Target, penicillinase repressor: MRALGDLESTIMDRMWSYRRPASVRDVVKDLQRDREIAYTTVMTVMDKLHKKGLLKRYPQGKAYIYEIVITKEAFTAQQMREALARSDNQAATLVHFLERLNPEESAALEAALGVFPPRGNRS

Starting binder: PKSRFRRTKRQMADYNKRLRAAEEGDDEDELEELEFQLQQAVDAFLEAMAQNRELFAGEGEDLDDNDFAFAIFFRLLAEVAAEEEEEEQ

Co-folded model of the target and the binder:
């Protein structure tokens, strides 16, 4: 799965922040507070996100209502795994990644590793 | 193929105008009907583009059928937006 384009990312960030189902109209009204964007454009992007599996939808009257499929954190982890999978040498890629962590990222990694027990106990 | 592109472009421009008018008038029945019609029209166009890729030889060869169809449709929507800006000015 490729990285999201700018408008796709914007819409997914809105959907992740809503924490509840939203119609295309809800998203259009939200975005139009600070940009010019057509209803047809928003609907088409949401349709694409649905076909990519990032949004699910179900009928509500004659229209659809949309809901996220996975959290932003889960999606981000999936993107990280896909990026790593494209590498010809994953160990070298991980070394380069670890070398560039800032202090906040290093602390987050240490905290995450502390949650997971020694290898072999992990589900 | 090219005639479908031109027809759909006019159709999207019409939907944009009608959706704006219905929203300004708080016409919920018209909004719901327009949303339904729009979804059907978008689905039909995307399927037609995915099934007729060779008519756009060389375009998006690295894309799967769905990504290709969306690329064509987003190009169409960009043309609609540009033409609407010209009309407003």
């Amino acid at each position: 799965m490729r990285a999201l384009g700018d408008l796709e990312s914007t819409i997914m960030d809105r959907m992740w922040s809503y924490r509840r189902p939203a119609s295309v109209r809800d998203v259009v009204k939200d975005l139009q507070r600070d940009r010019e964007i057509a209803y047809t454009t928003v609907m088409t992007v949401m349709d694409k996100l649905h076909k990519k599996g990032l949004l699910k939808r179900y009928p509500q009257g004659k229209a659809y209502i949309y809901e996220i499929v996975i959290t932003k954190e889960a999606f981000t982890a999936q993107q990280m795994r896909e990026a790593l999978a494209r590498s010809d040498n994953q160990a070298a890629t991980l070394v380069h990644f670890l070398e560039r962590l800032n202090p906040e990222e290093s602390a987050a990694l240490e905290a995450a590793l502390g949650v997971f027990p020694p290898r072999g106990n992990r589900s | 193929p090219k005639s479908r592109f031109r027809r759909t472009k006019r159709q999207m421009a019409d939907y944009n105008k009608r959706l704006r008018a219905a929203e300004e008038g708080d016409d919920e029945d018209e909004l719901e009907e327009l949303e339904f019609q729009l979804q059907q029209a978008v689905d039909a166009f995307l399927e037609a583009m995915a099934q007729n890729r060779e008519l756009f030889a060389g375009e998006g060869e690295d894309l799967d059928d769905n990504d290709f169809a969306f690329a064509i449709f987003f190009r169409l929507l960009a043309e609609v937006a540009a033409e609407e800006e010209e009309e407003e000015q």

All structures and binding effects here were computed rather than measured, so experiments could disagree with them.

## Trial 1

The mutations were L31->V/F73->R. Binder L31 had packed against target R25, and F73 against target T44. Predicted binding was greatly reduced, and the model could not place the binder reliably. Valine may have been too short, or arginine too polar to replace a packed ring.

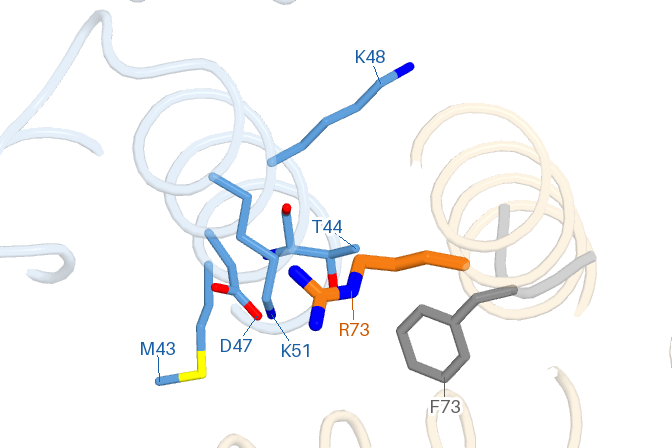
F73->R overlaid on the earlier pose near target T44, D47 and K48, with the old side chain gray, the new one orange and target residues blue. These views use one predicted model apiece and draw its polar contacts as dashes; the text goes by what most predictions agree on, which may be fewer bonds.

## Trial 2

N16->S/Q39->N shortened two polar side chains. N16 had hydrogen-bonded to target T40, while Q39 lay against target M43 and Y64. The modelled interaction got far weaker, with no dependable pose. Either replacement may have fallen short of its partners.

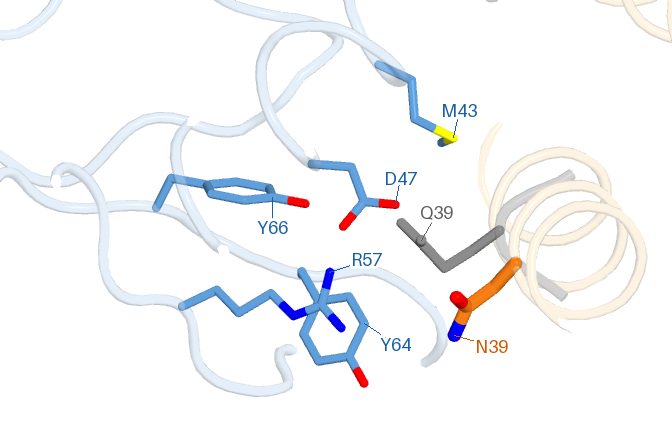
Q39->N overlaid on the earlier pose near target M43, D47 and Y64.

## Trial 3

Y15->R/F36->L replaced a tyrosine that grazed target T40 and a phenylalanine resting on target K62. By the model, this variant was much less likely to bind. Its placement was uncertain, though leucine plausibly covered less of the lysine's hydrocarbon chain.

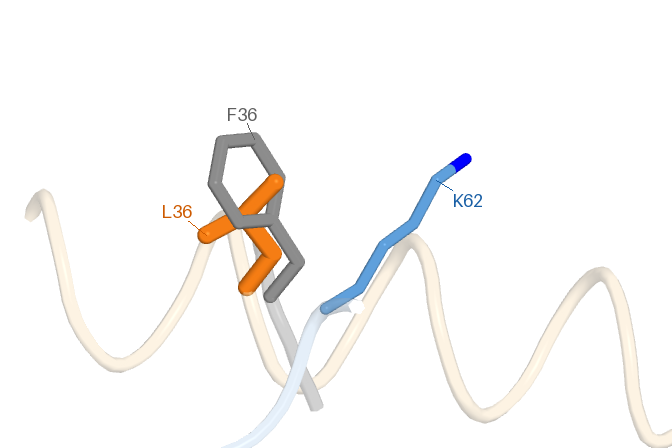
F36->L beside target K62.

## Trial 4

N16->K/L19->I altered the binder's first helix, where N16 bonded to target T40 and L19 packed on target Y39. Predicted binding fell sharply, leaving no trustworthy pose. Lysine may have broken the hydrogen bond, or isoleucine's branching may have fitted poorly.

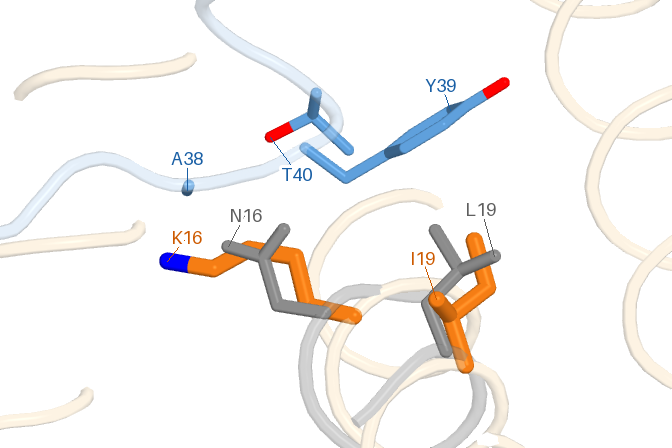
N16->K/L19->I beside target A38, Y39 and T40.

## Trial 5

E28->F/F70->H changed a salt-bridge partner of target R25 and a ring lying across target T44, D47, K48 and K51. The pair was expected to reduce affinity greatly, and no clear pose emerged. Losing the charge pair or shrinking the ring could each have been responsible.

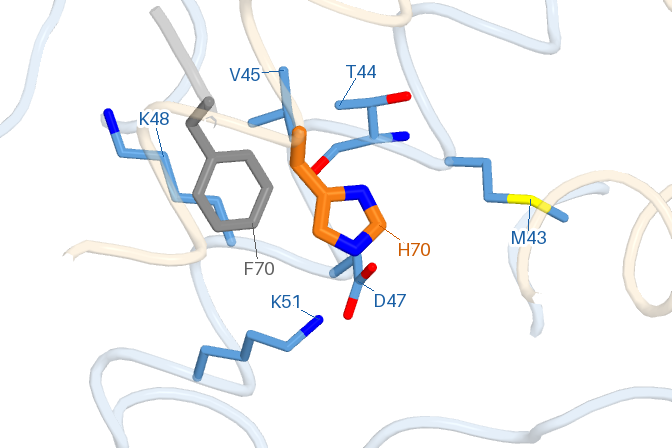
F70->H overlaid on the earlier pose near target T44, D47, K48 and K51.

## Trial 6

In M12->R/L77->F, both original residues had packed on target T40, with L77 also reaching T44. The modelled interaction became much weaker and the binder's position unclear. Added charge or bulk near T40 was a possible cause.

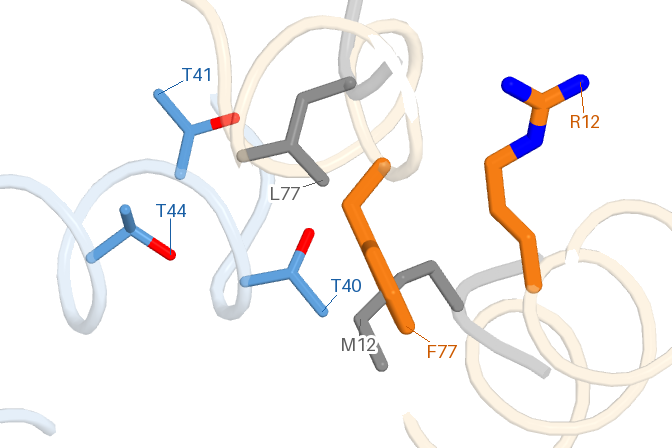
M12->R/L77->F overlaid on the earlier pose near target T40, T41 and T44.

## Trial 7

The next pair was D43->R/F74->L. Binder D43 had formed a salt bridge with target K51 while sitting near the like-charged D47, and F74 had covered target T44 and V45. Predicted binding dropped steeply, without a reliable pose. Arginine might have paired with D47, but repulsion from K51 may have mattered more.

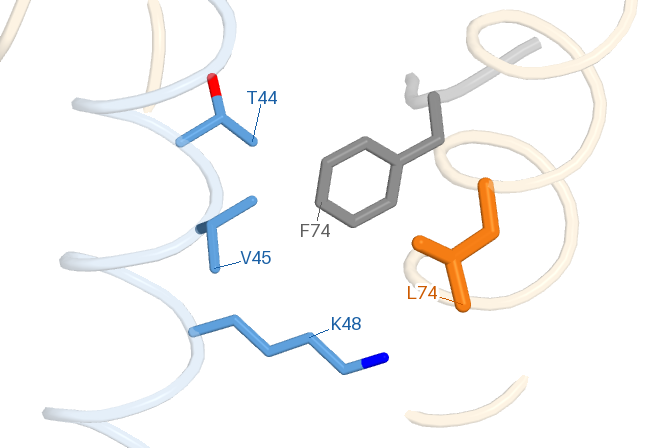
F74->L overlaid on the earlier pose near target T44, V45 and K48.

## Trial 8

M12->D/N16->L changed two residues touching target T40, the asparagine through a hydrogen bond. The model made binding far less likely and settled on no convincing pose. Every N16 replacement had now fared badly, suggesting that its bond mattered, although none was tested alone.

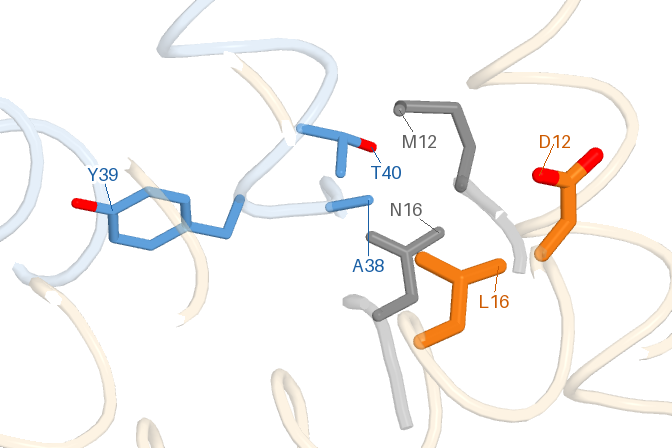
M12->D/N16->L overlaid on the earlier pose near target A38, Y39 and T40.

## Trial 9

E32->W/L77->N replaced a glutamate hydrogen-bonded to the backbone of target K62 and the leucine on target T40 and T44. A large loss of affinity was expected, and the placement was unresolved. Tryptophan may have crowded the K62 loop, or asparagine may have weakened nonpolar packing.

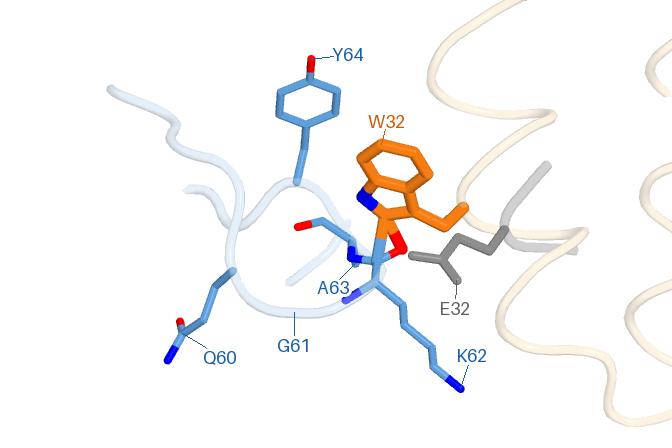
E32->W beside target G61, K62 and A63.

## Trial 10

E32->D/F70->Y changed the glutamate at the target's K62 loop and the ring spanning target T44, D47, K48 and K51. Predicted binding improved, and this variant became the reference.

Y70 kept the ring's packing and added hydrogen bonds to target D47 and K51, as suits a hydroxyl that can both donate and accept. D32 only brushed target K62 and A63, giving up the backbone bond. Binder E35 gained packing on target V24 and A63, and V42 on target M43. Tyrosine seemed the likelier contributor, but the mutations were not separated.

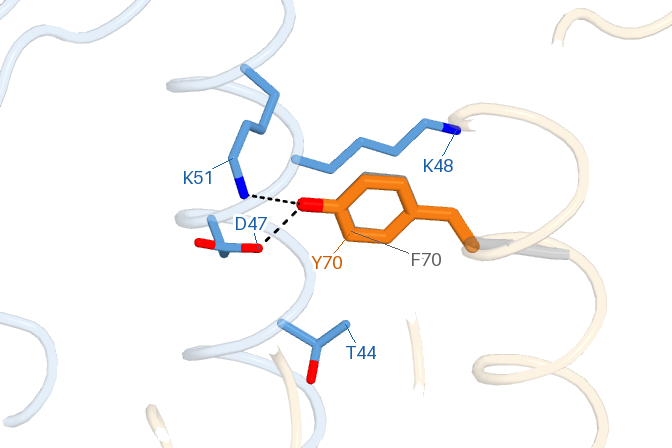
F70->Y beside target T44, D47, K48 and K51.

## Trial 11

L19->F/L38->Y put rings in place of two leucines, the first packed on target Y39 and the second on target T40 and M43. The modelled interaction got stronger, so both mutations joined the reference.

F19 reached target T40 as well as Y39, while Y38 kept its packing and hydrogen-bonded to target T44. Binder E23 gained a hydrogen bond to target Q32, though some packing on target T40, V24 and Y64 was lost. Together, the larger rings probably covered the target's helical surface better.

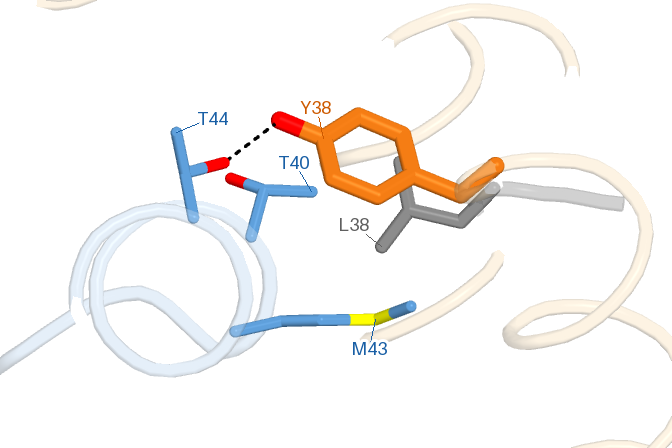
L38->Y beside target T40, M43 and T44.

## Trial 12

F74->H/L77->F altered the third helix, where F74 packed on target T44 and V45 and L77 now barely reached T44. Predicted binding was reduced, and the reference stood. F77 packed on target T40 and T41, but H74 made no lasting contact, perhaps being too polar for that patch. Salt bridges to target R25 also shifted, from binder D26 and E28 to D32.

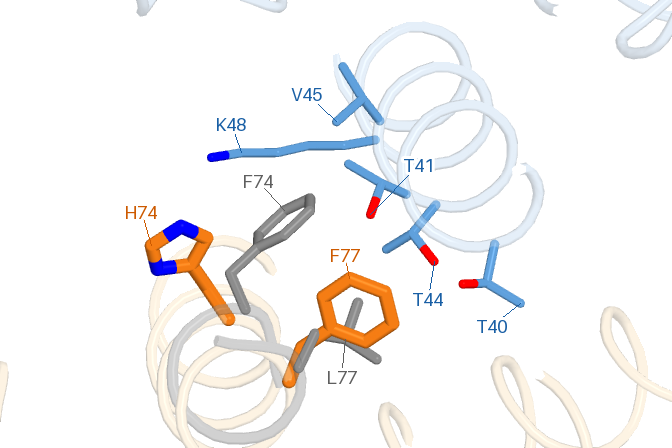
F74->H/L77->F beside target T40, T41, T44 and V45.

## Trial 13

F74->I/A78->Q changed the ring on target T44 and V45, along with an alanine that had no steady target contact. Predicted binding was essentially unchanged, and neither mutation was kept. I74 lightly touched target T44, V45 and K48, and Q78 made no regular contact. Binder L77 packed more closely on T44, possibly compensating.

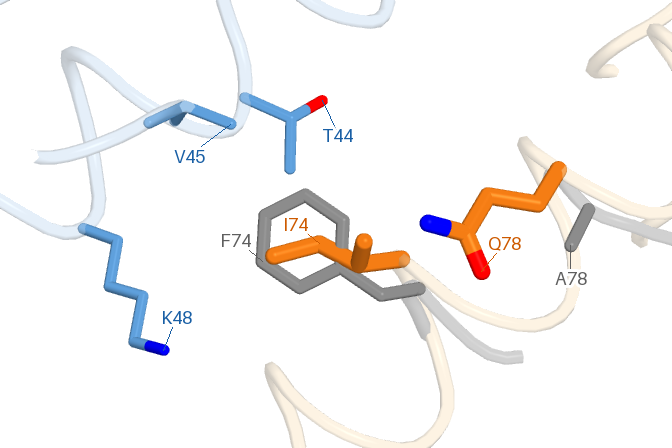
F74->I/A78->Q near target T44, V45 and K48.

## Trial 14

E33->D/F74->I shortened an acid paired with target K62 and again replaced the ring on target T44 and V45. The modelled interaction stayed about as strong, leaving the reference in place. D33 preserved the salt bridge, I74 grazed target T44 and K48, and L77 again packed on T44. Position 74 apparently tolerated a smaller nonpolar residue, which pointed tentatively to D43->R as the problem in trial 7.

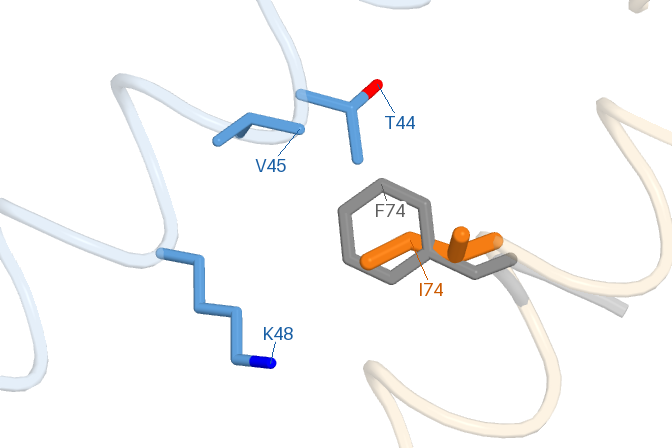
F74->I beside target T44, V45 and K48.

## Trial 15

E33->Q/Y70->K removed the charge facing target K62 and the packed tyrosine bonded to target D47 and K51. Binding became much less likely by the model, which found no credible pose. Lysine lacked the ring and brought positive charge near target K48 and K51, though the lost salt bridge could also have contributed.

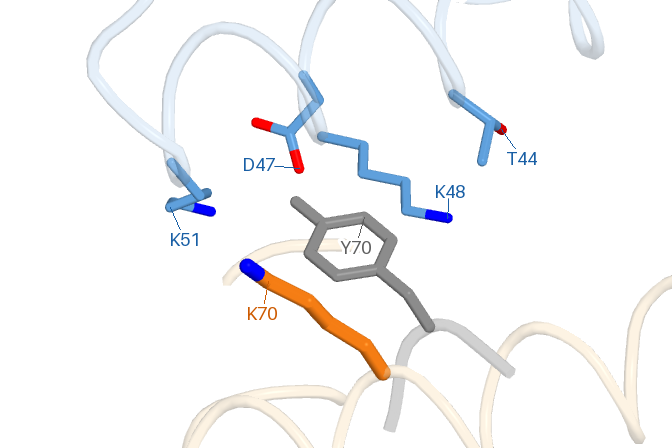
Y70->K beside target T44, D47, K48 and K51.

## Trial 16

S3->A/D26->E changed two binder loop residues, a serine without stable target contact and an aspartate paired with target R25. Expected affinity held roughly level, and the reference was retained. Neither new residue touched the target consistently. Binder E28 traded its R25 salt bridge for a backbone hydrogen bond, while D32 paired with the arginine, suggesting that nearby acids could substitute for one another.

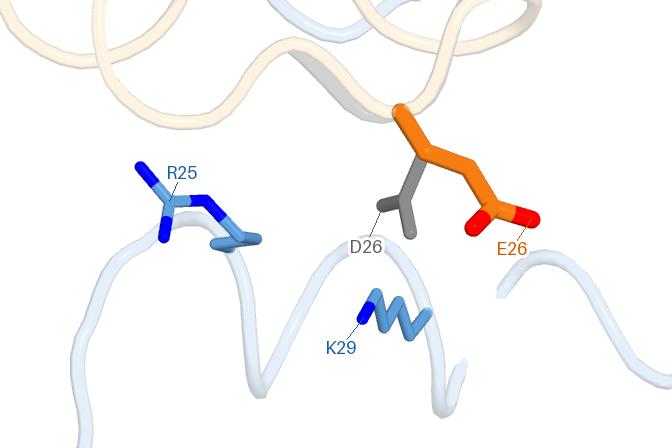
D26->E near target R25 and K29.

## Trial 17

E23->I/E35->F replaced two glutamates packed on target Y39. E23 had also hydrogen-bonded to target Q32, while E35 bonded to Y39 and touched target M43 and A63. Predicted binding was far weaker. I23 still packed on Y39 and F35 lay on target V24, M43 and A63, but both hydrogen bonds disappeared, as did some neighboring packing. Nonpolar bulk apparently could not replace those polar contacts.

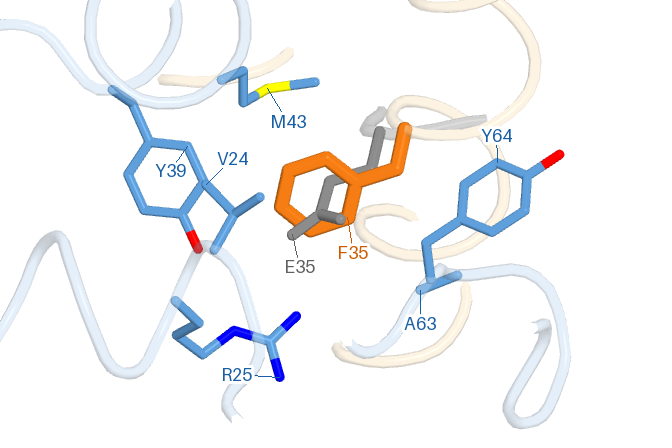
E35->F beside target V24, Y39, M43 and A63.

## What the predictions favor

The best design came from trial 11 and carried L19->F/E32->D/L38->Y/F70->Y. Its predicted binding was far better than the start's, with a confidently modelled interface.

Final binder: PKSRFRRTKRQMADYNKRFRAAEEGDDEDELDELEFQYQQAVDAFLEAMAQNRELFAGEGEDLDDNDFAYAIFFRLLAEVAAEEEEEEQ

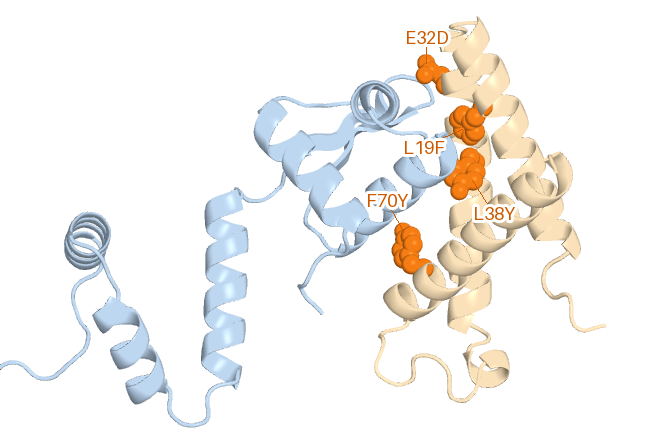
The final complex, with the target pale blue, the binder pale orange and side chains differing from the start shown as orange spheres.

The predictions favored aromatic packing along the target's surface from Y39 to K51, with hydroxyls where polar partners lay within reach. That meant phenylalanine at binder position 19 on target Y39 and T40, tyrosine at 38 bonded to target T44, and tyrosine at 70 bonded to target D47 and K51. Binder F73 and F74 also packed on T44, with isoleucine tolerated at 74.

Around this core, the model favored keeping binder N16, E23, E35 and Q39 as hydrogen-bond partners for target T40, Q32, Y39 and D47, respectively. Acids suited binder positions 26 or 28 near target R25, 33 near K62, and 43 near K51.

The predictions argued against new positive charges at the interface, histidine at 70 or 74, and nonpolar replacements for hydrogen-bonding residues. Since every trial paired two mutations, each single-position preference remained an inference.